The target is a four-helix bundle protein from a Bacteroidota bacterium, or possibly one domain of that protein.

Target sequence: MEKQQRSQQLIDRAKEQAIAVINLADALPVTRSADVMARQIIRSAASVGANYRAACRARSHAEFVSKMHDVQEEADETQYWLELLFRKGYIERAVYDVIAKEASELTAIFTASYTTARKNRV

The site spans a helical stretch from E16 to A27, the loop residues L28 and P29, a second loop from G89 to E92, and the helix that follows as far as I99. The binder is a nanobody of 124 residues.

Starting sequence: QVQLVESGGGLVQAGGSLRLSCAASGRTFSTKFMGWFRQAPGKEREFVAAISRDGRTAYYADSVKGRFTISRDNAKNTVYLQMNSLKPEDTAVYYCAALKYLGANLSSDENGYWGQGTQVTVSS

Co-folded model of the target and the binder:
């Protein structure tokens, strides 16, 4: 019961981050590079939640570990694209600080979950 | 054609609260974010807060985090700025804007459609 509530809260939180990324992407300049980065960051941010939801439905511990590896990779990639957008001047610092903080927190959560799951593998 | 009209400014003592409103008309809601900016005498216009069209994503300048809250009511085409714990340094003309982009030069005239502003004065 409590585990299902925590998992659903993280699924919802990852979904909200993906929506924030989509809203940000829609406010990027109209340039070739911004278009490429927008497509990449939307894909990676949406994939965090989708892969985590799949991990929560894993039929074995091995499957859970494999899916969690993907989750933490997509979360880290989302941080990478945010930093590029910021360094290009496509998002302002006050904007970057808010969305990047949440991206970093999600990466930390999912990396810890992956690390714990991997240690429990026998 | 875009018109933005701010209201709710006034004189308030330090520690007080005000709620600013920005009524939007025309096609301002084709832009993805609405924002609040402020300009004190002799200073450049600075970013205060921005909110997405769906109301789900908001950003704040460091100087106002935890004290100010941006919100919107899409049925009324109105954006709000709730300002709590006001300080004398918050004294400025506050502008509402419909923003084209969230990149560098966020405060530039070319990056948005701007209201005429409403004065907020915080006395010590």
């Amino acid at each position: 019961m409590e585990k299902q509530q925590r998992s659903q809260q993280l699924i919802d939180r990852a979904k909200e981050q993906a929506i924030a990324v989509i809203n940000l992407a829609d406010a990027l300049p109209v340039t070739r590079s911004a278009d490429v980065m927008a497509r990449q960051i939307i894909r990676s941010a949406a994939s965090v939640g989708a892969n985590y939801r799949a991990a929560c439905r894993a039929r074995s511990h091995a499957e859970f570990v494999s899916k969690m590896h993907d989750v933490q990779e997509e979360a880290d990639e989302t941080q990478y694209w945010l930093e590029l957008l910021f360094r290009k001047g496509y998002i302002e610092r006050a904007v970057y600080d808010v969305i990047a903080k949440e991206a970093s927190e999600l990466t930390a959560i999912f990396t810890a979950s992956y690390t714990t799951a991997r240690k429990n593998r026998v | 054609q875009v018109q933005l009209v701010e209201s709710g400014g006034g004189l308030v003592q330090a520690g007080g609260s005000l709620r600013l409103s920005c009524a939007a008309s025309g096609r301002t809601f084709s832009t993805k974010f609405m924002g609040w900016f402020r300009q004190a005498p002799g200073k450049e216009r600075e970013f205060v807060a921005a909110i997405s069209r769906d109301g789900r994503t908001a950003y704040y300048a460091d100087s106002v985090k935890g004290r100010f809250t941006i919100s919107r009511d899409n049925a009324k085409n109105t954006v709000y700025l709730q300002m709590n714990s006001l300080k004398p340094e918050d004294t400025a003309v506050y502008y509402c804007a419909a923003l084209k982009y969230l990149g560098a030069n966020l405060s530039s005239d070319e990056n948005g459609y701007w209201g005429q502003g409403t004065q907020v004065t915080v006395s010590s």

Both chains are numbered sequentially, without an antibody numbering scheme. All structures and binding effects described here are computed predictions, not measurements.

In the starting complex, the binder's CDR1 places K32 against target D26 and F33 against N23 and A27. CDR2 runs along the first helical stretch and reaches across to V95 and V98, while CDR3 lies against the target's loops. From the framework, F47 touches target A94, and D62 sits near the similarly charged D97. Each mutant is made from the best design so far and compared with it.

The first mutant combines R56K in CDR2 with L106H in CDR3, and the pair is predicted to be severely damaging. Binder R56 forms a salt bridge with target E16 and rests on I19, while L106 lies against E92. With both replaced, no reliable binding arrangement emerges. Lysine keeps the charge but lacks arginine's broad guanidinium group, and histidine is more polar than leucine, so either replacement could be responsible.

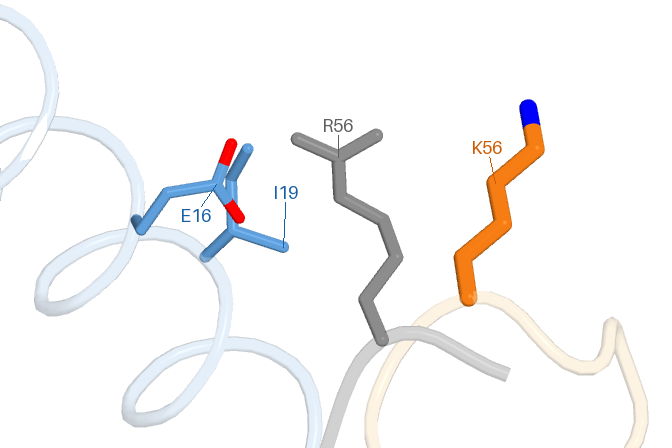
R56K beside target E16 and I19, with the old side chain in gray, the new one in orange and target residues in blue. Here and below, any dashes link polar atoms that lie close in one sampled model; the description keeps to bonds found in a majority of the models.

Y101H, in CDR3, is predicted to be advantageous. The binder's tyrosine contacts target L28 and P29, whereas the smaller histidine contacts only P29. The contacts alone do not explain the gain, although a large ring may be an awkward fit beside this loop. The mutant becomes the best design so far.

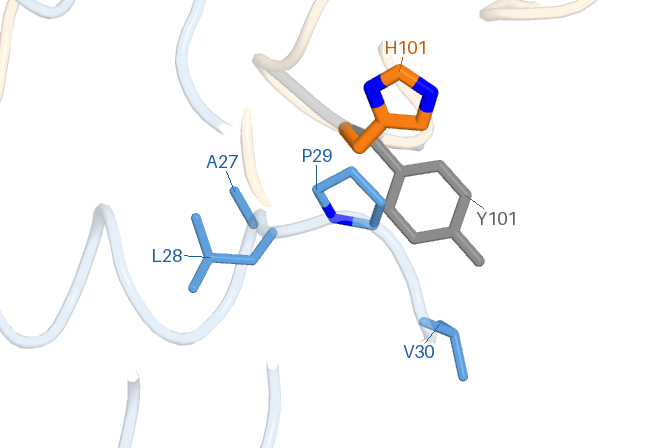
Y101H with target A27, L28, P29 and V30.

Replacing R56 and G103 together, as R56M and G103N, is predicted to be damaging. Methionine still rests on target I19 but cannot form the salt bridge to E16. In CDR3, G103 only grazes the target's loops, and asparagine now presses on P29 and Y90. Binder K32 also gains contact with A27, and H101 with L28. These additions evidently do not compensate, though the cost could come from the lost charge pair, the lost glycine or both.

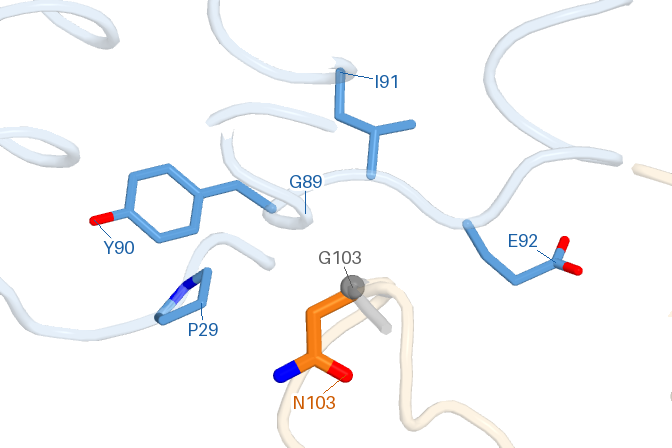
G103N with target P29 and the loop from G89 to E92.

The prediction for Y59R, in CDR2, is that it is highly damaging. The binder's tyrosine lies on target V95 and V98, and with arginine in its place the complex cannot be modelled with confidence. Valines offer no partner for a charge, so this nonpolar patch probably suits arginine poorly.

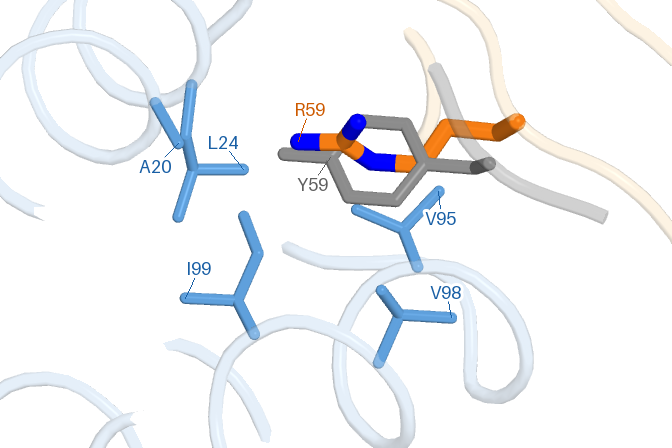
Y59R with target A20, L24, V95, V98 and I99.

A mutant carrying F33L in CDR1 and G103N is predicted to be damaging. Phenylalanine covers target N23 and A27, but leucine reaches only A27. N103 again meets P29 and Y90. Elsewhere, binder R53 gains a hydrogen bond to the backbone of D26, Y59 reaches I99 and H101 touches L28. Added contacts thus need not mean a better design. G103N appears in this mutant and the earlier one with R56M, which casts suspicion on it, but it is not tested alone.

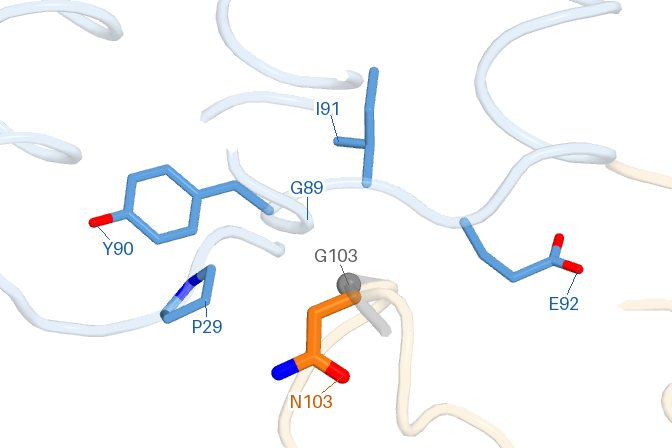
G103N, from the mutant that also carries F33L, with target P29, G89, Y90, I91 and E92.

Together, the CDR3 replacements H101N and N105S are predicted to be advantageous. Asparagine at binder position 101 keeps the contact with target P29, and neither asparagine nor serine at 105 touches the target consistently. The unchanged contacts leave the gain unexplained and cannot apportion it, but they suggest that position 101 needs no aromatic ring. Both replacements are carried forward.

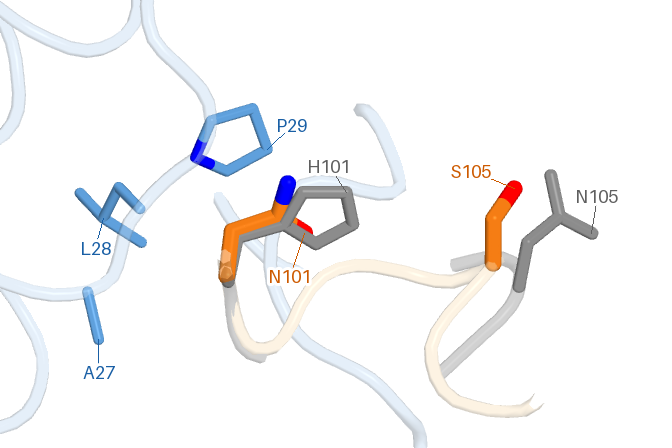
H101N and N105S, with target A27, L28 and P29.

S52D, in CDR2, is predicted to be severely damaging. Serine sits against target N23, and aspartate forms a hydrogen bond to it, while binder R53 gains a salt bridge with D26. However, binder T57 loses its contact with A20 and both its packing and its hydrogen bond with N23. The larger, charged side chain appears to displace a neighbor whose interactions are worth more than the new ones.

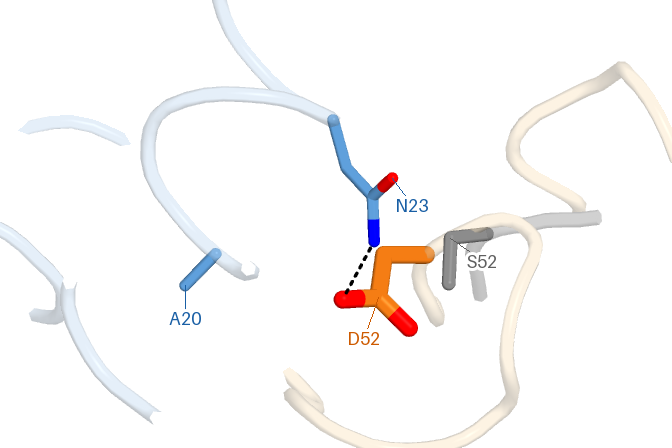
S52D with target A20 and N23.

Y59L paired with L106I is predicted to be advantageous. Leucine at binder position 59 keeps the contacts with target V95 and V98 and adds I99, and isoleucine at 106 lies against E92 as leucine did. T57 loses its packing against N23 but retains the hydrogen bond. A branched aliphatic side chain plausibly fits well among the valines and isoleucine, although its contribution cannot be separated from that of L106I. This mutant is now the best design so far.

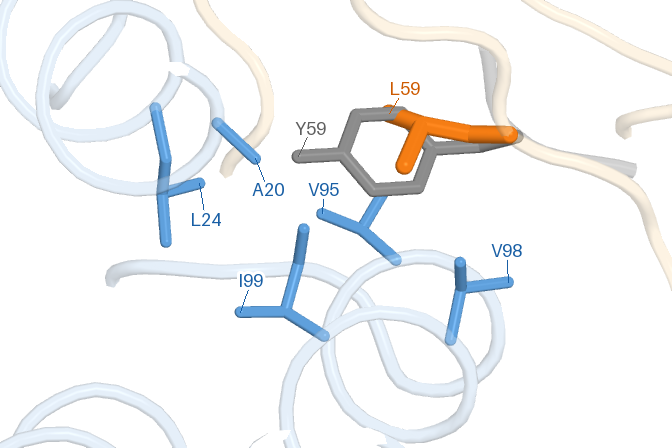
Y59L with target A20, L24, V95, V98 and I99.

The combination of D54L in CDR2 and L102R in CDR3 is predicted to be very damaging. Binder D54 hydrogen-bonds to target N23. L102 rests its side chain on A27 and V95, while its backbone hydrogen-bonds to the backbones of A27 and E92. The mutant yields no dependable complex. One replacement removes a hydrogen-bonding group and the other brings charge to a nonpolar spot, so both are plausible causes.

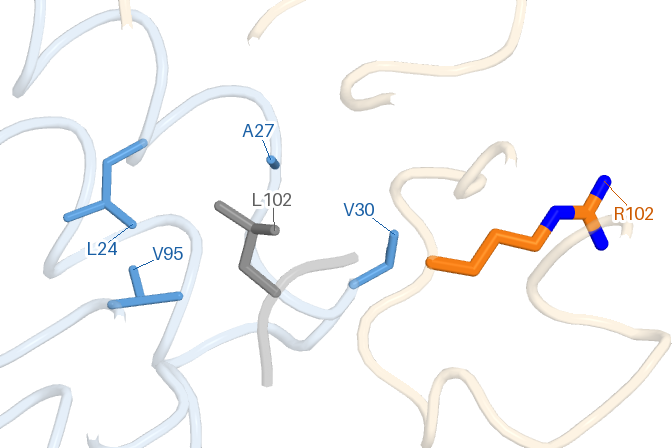
L102R, overlaid on the earlier design's pose, with target L24, A27, V30 and V95.

On its own, L102K is predicted to be severely damaging. The leucine's contacts with target A27 and V95 give way to a model with no trustworthy placement of the binder. Lysine could in principle make the same backbone hydrogen bonds, so the result points to the side chain. Leucine probably seats CDR3 between the helices, where a charged group would be costly to bury.

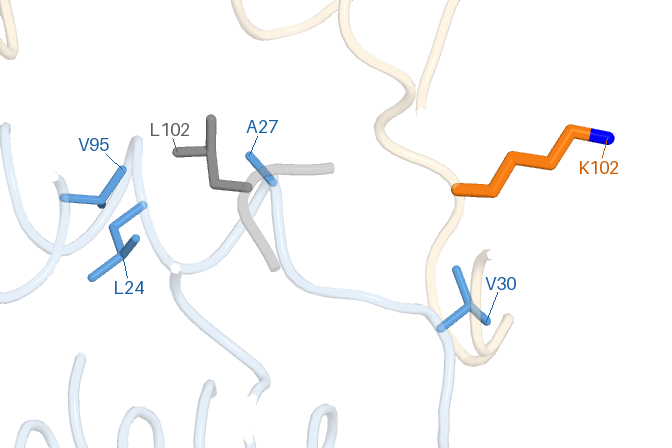
L102K, overlaid on the earlier design's pose, with target L24, A27, V30 and V95.

For D54T with G103M, the predicted effect is also highly damaging, and no convincing complex is found. Threonine is neutral and may not reproduce the hydrogen bond from binder D54 to target N23. Methionine adds bulk where glycine skims P29 and the loop from G89 to E92. Glycine may also permit a backbone shape needed by its neighbors L102 and A104, which both hydrogen-bond to the target's backbone.

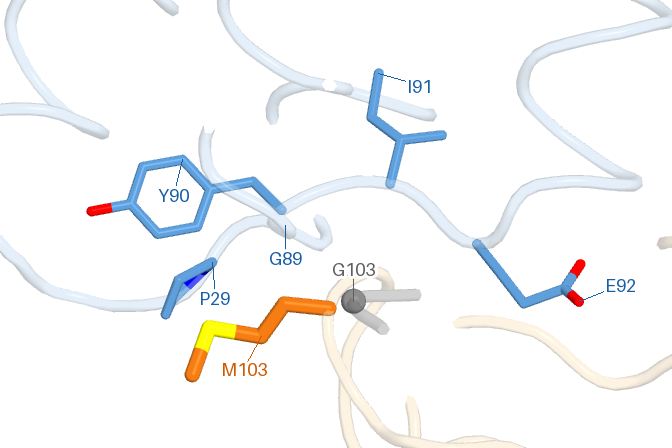
G103M with target P29, G89, Y90, I91 and E92.

F33R and D54E, made together, are predicted to be severely damaging. Both original binder residues meet target N23, the phenylalanine by packing and the aspartate by a hydrogen bond, and the mutant has no well-defined bound position. Arginine would bring charge to the surface around A27, and glutamate would push its carboxylate farther out. Either could disturb the fit around N23.

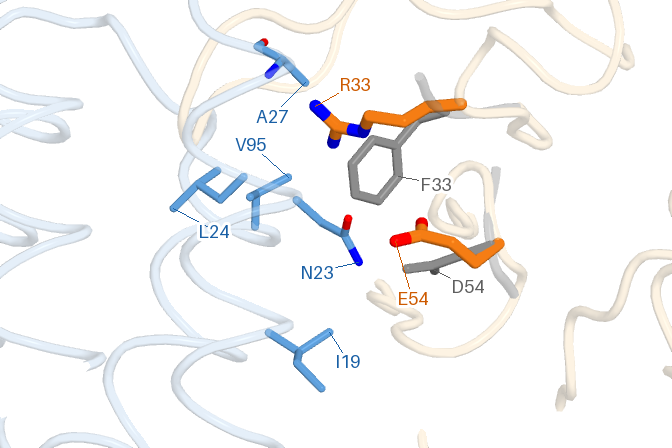
F33R and D54E, overlaid on the earlier design's pose, with target I19, N23, L24, A27 and V95.

The single CDR2 replacement T57N is predicted to be very damaging. Like threonine, asparagine contacts target A20 and hydrogen-bonds to N23, and the only contact lost is between binder L59 and target I99. That hardly accounts for so large an effect. Threonine's branched shape and methyl group may fit beside A20 in a way that asparagine cannot match.

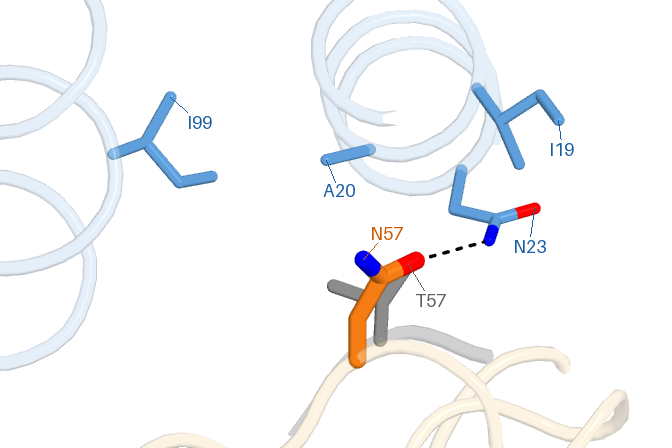
T57N with target I19, A20, N23 and I99.

Introducing F33D with L102I is predicted to be severely damaging. Binder F33 and L102 both lie on target A27, with F33 extending to N23 and L102 to V95. Without them, the binder cannot be placed reliably. Aspartate swaps a broad nonpolar ring for a short charged group, and isoleucine branches closer to the backbone than leucine does. The pairing leaves open whether isoleucine alone would be tolerated.

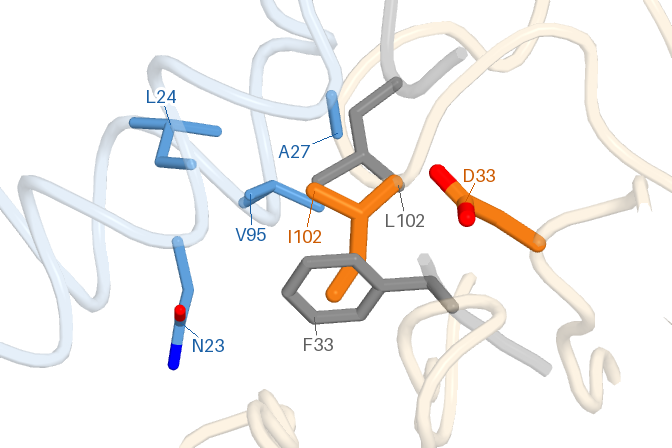
L102I and F33D with target N23, L24, A27 and V95.

Within CDR2, D54E plus L59F is predicted to be damaging. Glutamate preserves the hydrogen bond to target N23, and phenylalanine touches V95 and V98 but not I99. Binder S52 also loses contact with N23, R56 with I19 and L102 with V95. This widespread loosening suggests that one or both larger side chains hold the binder slightly away from the helices.

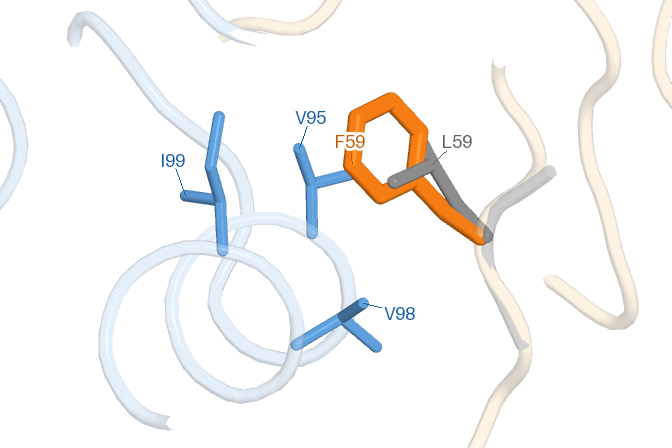
L59F with target V95, V98 and I99.

S52T together with L102Q is predicted to be highly damaging. Binder S52 lies against target N23 and L102 against A27 and V95, but the mutant gives no credible bound structure. Threonine adds a methyl group where room may be scarce. Glutamine is uncharged, yet still brings a polar group to a nonpolar surface, so either replacement could explain the loss.

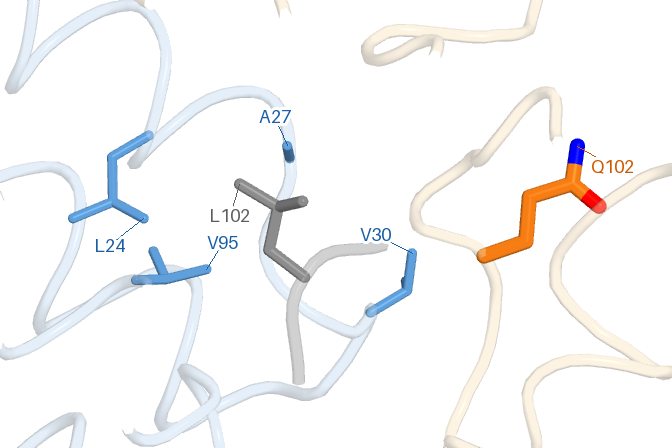
L102Q, overlaid on the earlier design's pose, with target L24, A27, V30 and V95.

The best design overall carries Y59L, Y101N (reached by way of histidine), N105S and L106I. It is predicted to be a large improvement on the start, and its interface is modelled with confidence.

Final sequence: QVQLVESGGGLVQAGGSLRLSCAASGRTFSTKFMGWFRQAPGKEREFVAAISRDGRTALYADSVKGRFTISRDNAKNTVYLQMNSLKPEDTAVYYCAALKNLGASISSDENGYWGQGTQVTVSS

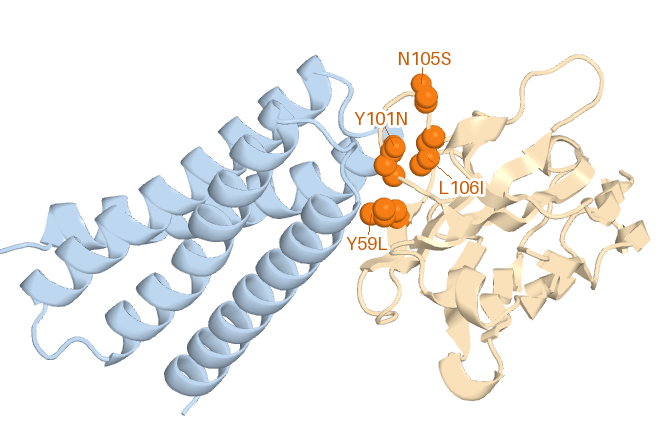
The whole final complex, with the target in pale blue, the binder in pale orange and the side chains that differ from the start as orange spheres.

The predictions favor a binder that covers this target's nonpolar patches with uncharged side chains and fits closely around N23. Leucine is preferred at binder position 102, against A27 and V95, with backbone hydrogen bonds from L102 and A104 securing CDR3. Leucine also suits position 59, against V95, V98 and I99. Around N23, the favored arrangement is a small serine at 52, a hydrogen-bonding aspartate at 54, threonine at 57 and phenylalanine at 33, with R56 pairing with E16 nearby. The evidence for keeping F33, D54, R56 and G103 is less direct, because each changes only alongside another residue.

The room for predicted improvement lies at position 101, where side chains smaller than tyrosine do well beside P29, and in the paired changes that bring in S105, L59 and I106. The predictions argue against positive charge at 59 or 102, added bulk at 52 or 103, asparagine at 57, and new contacts won at the expense of the existing fit around N23.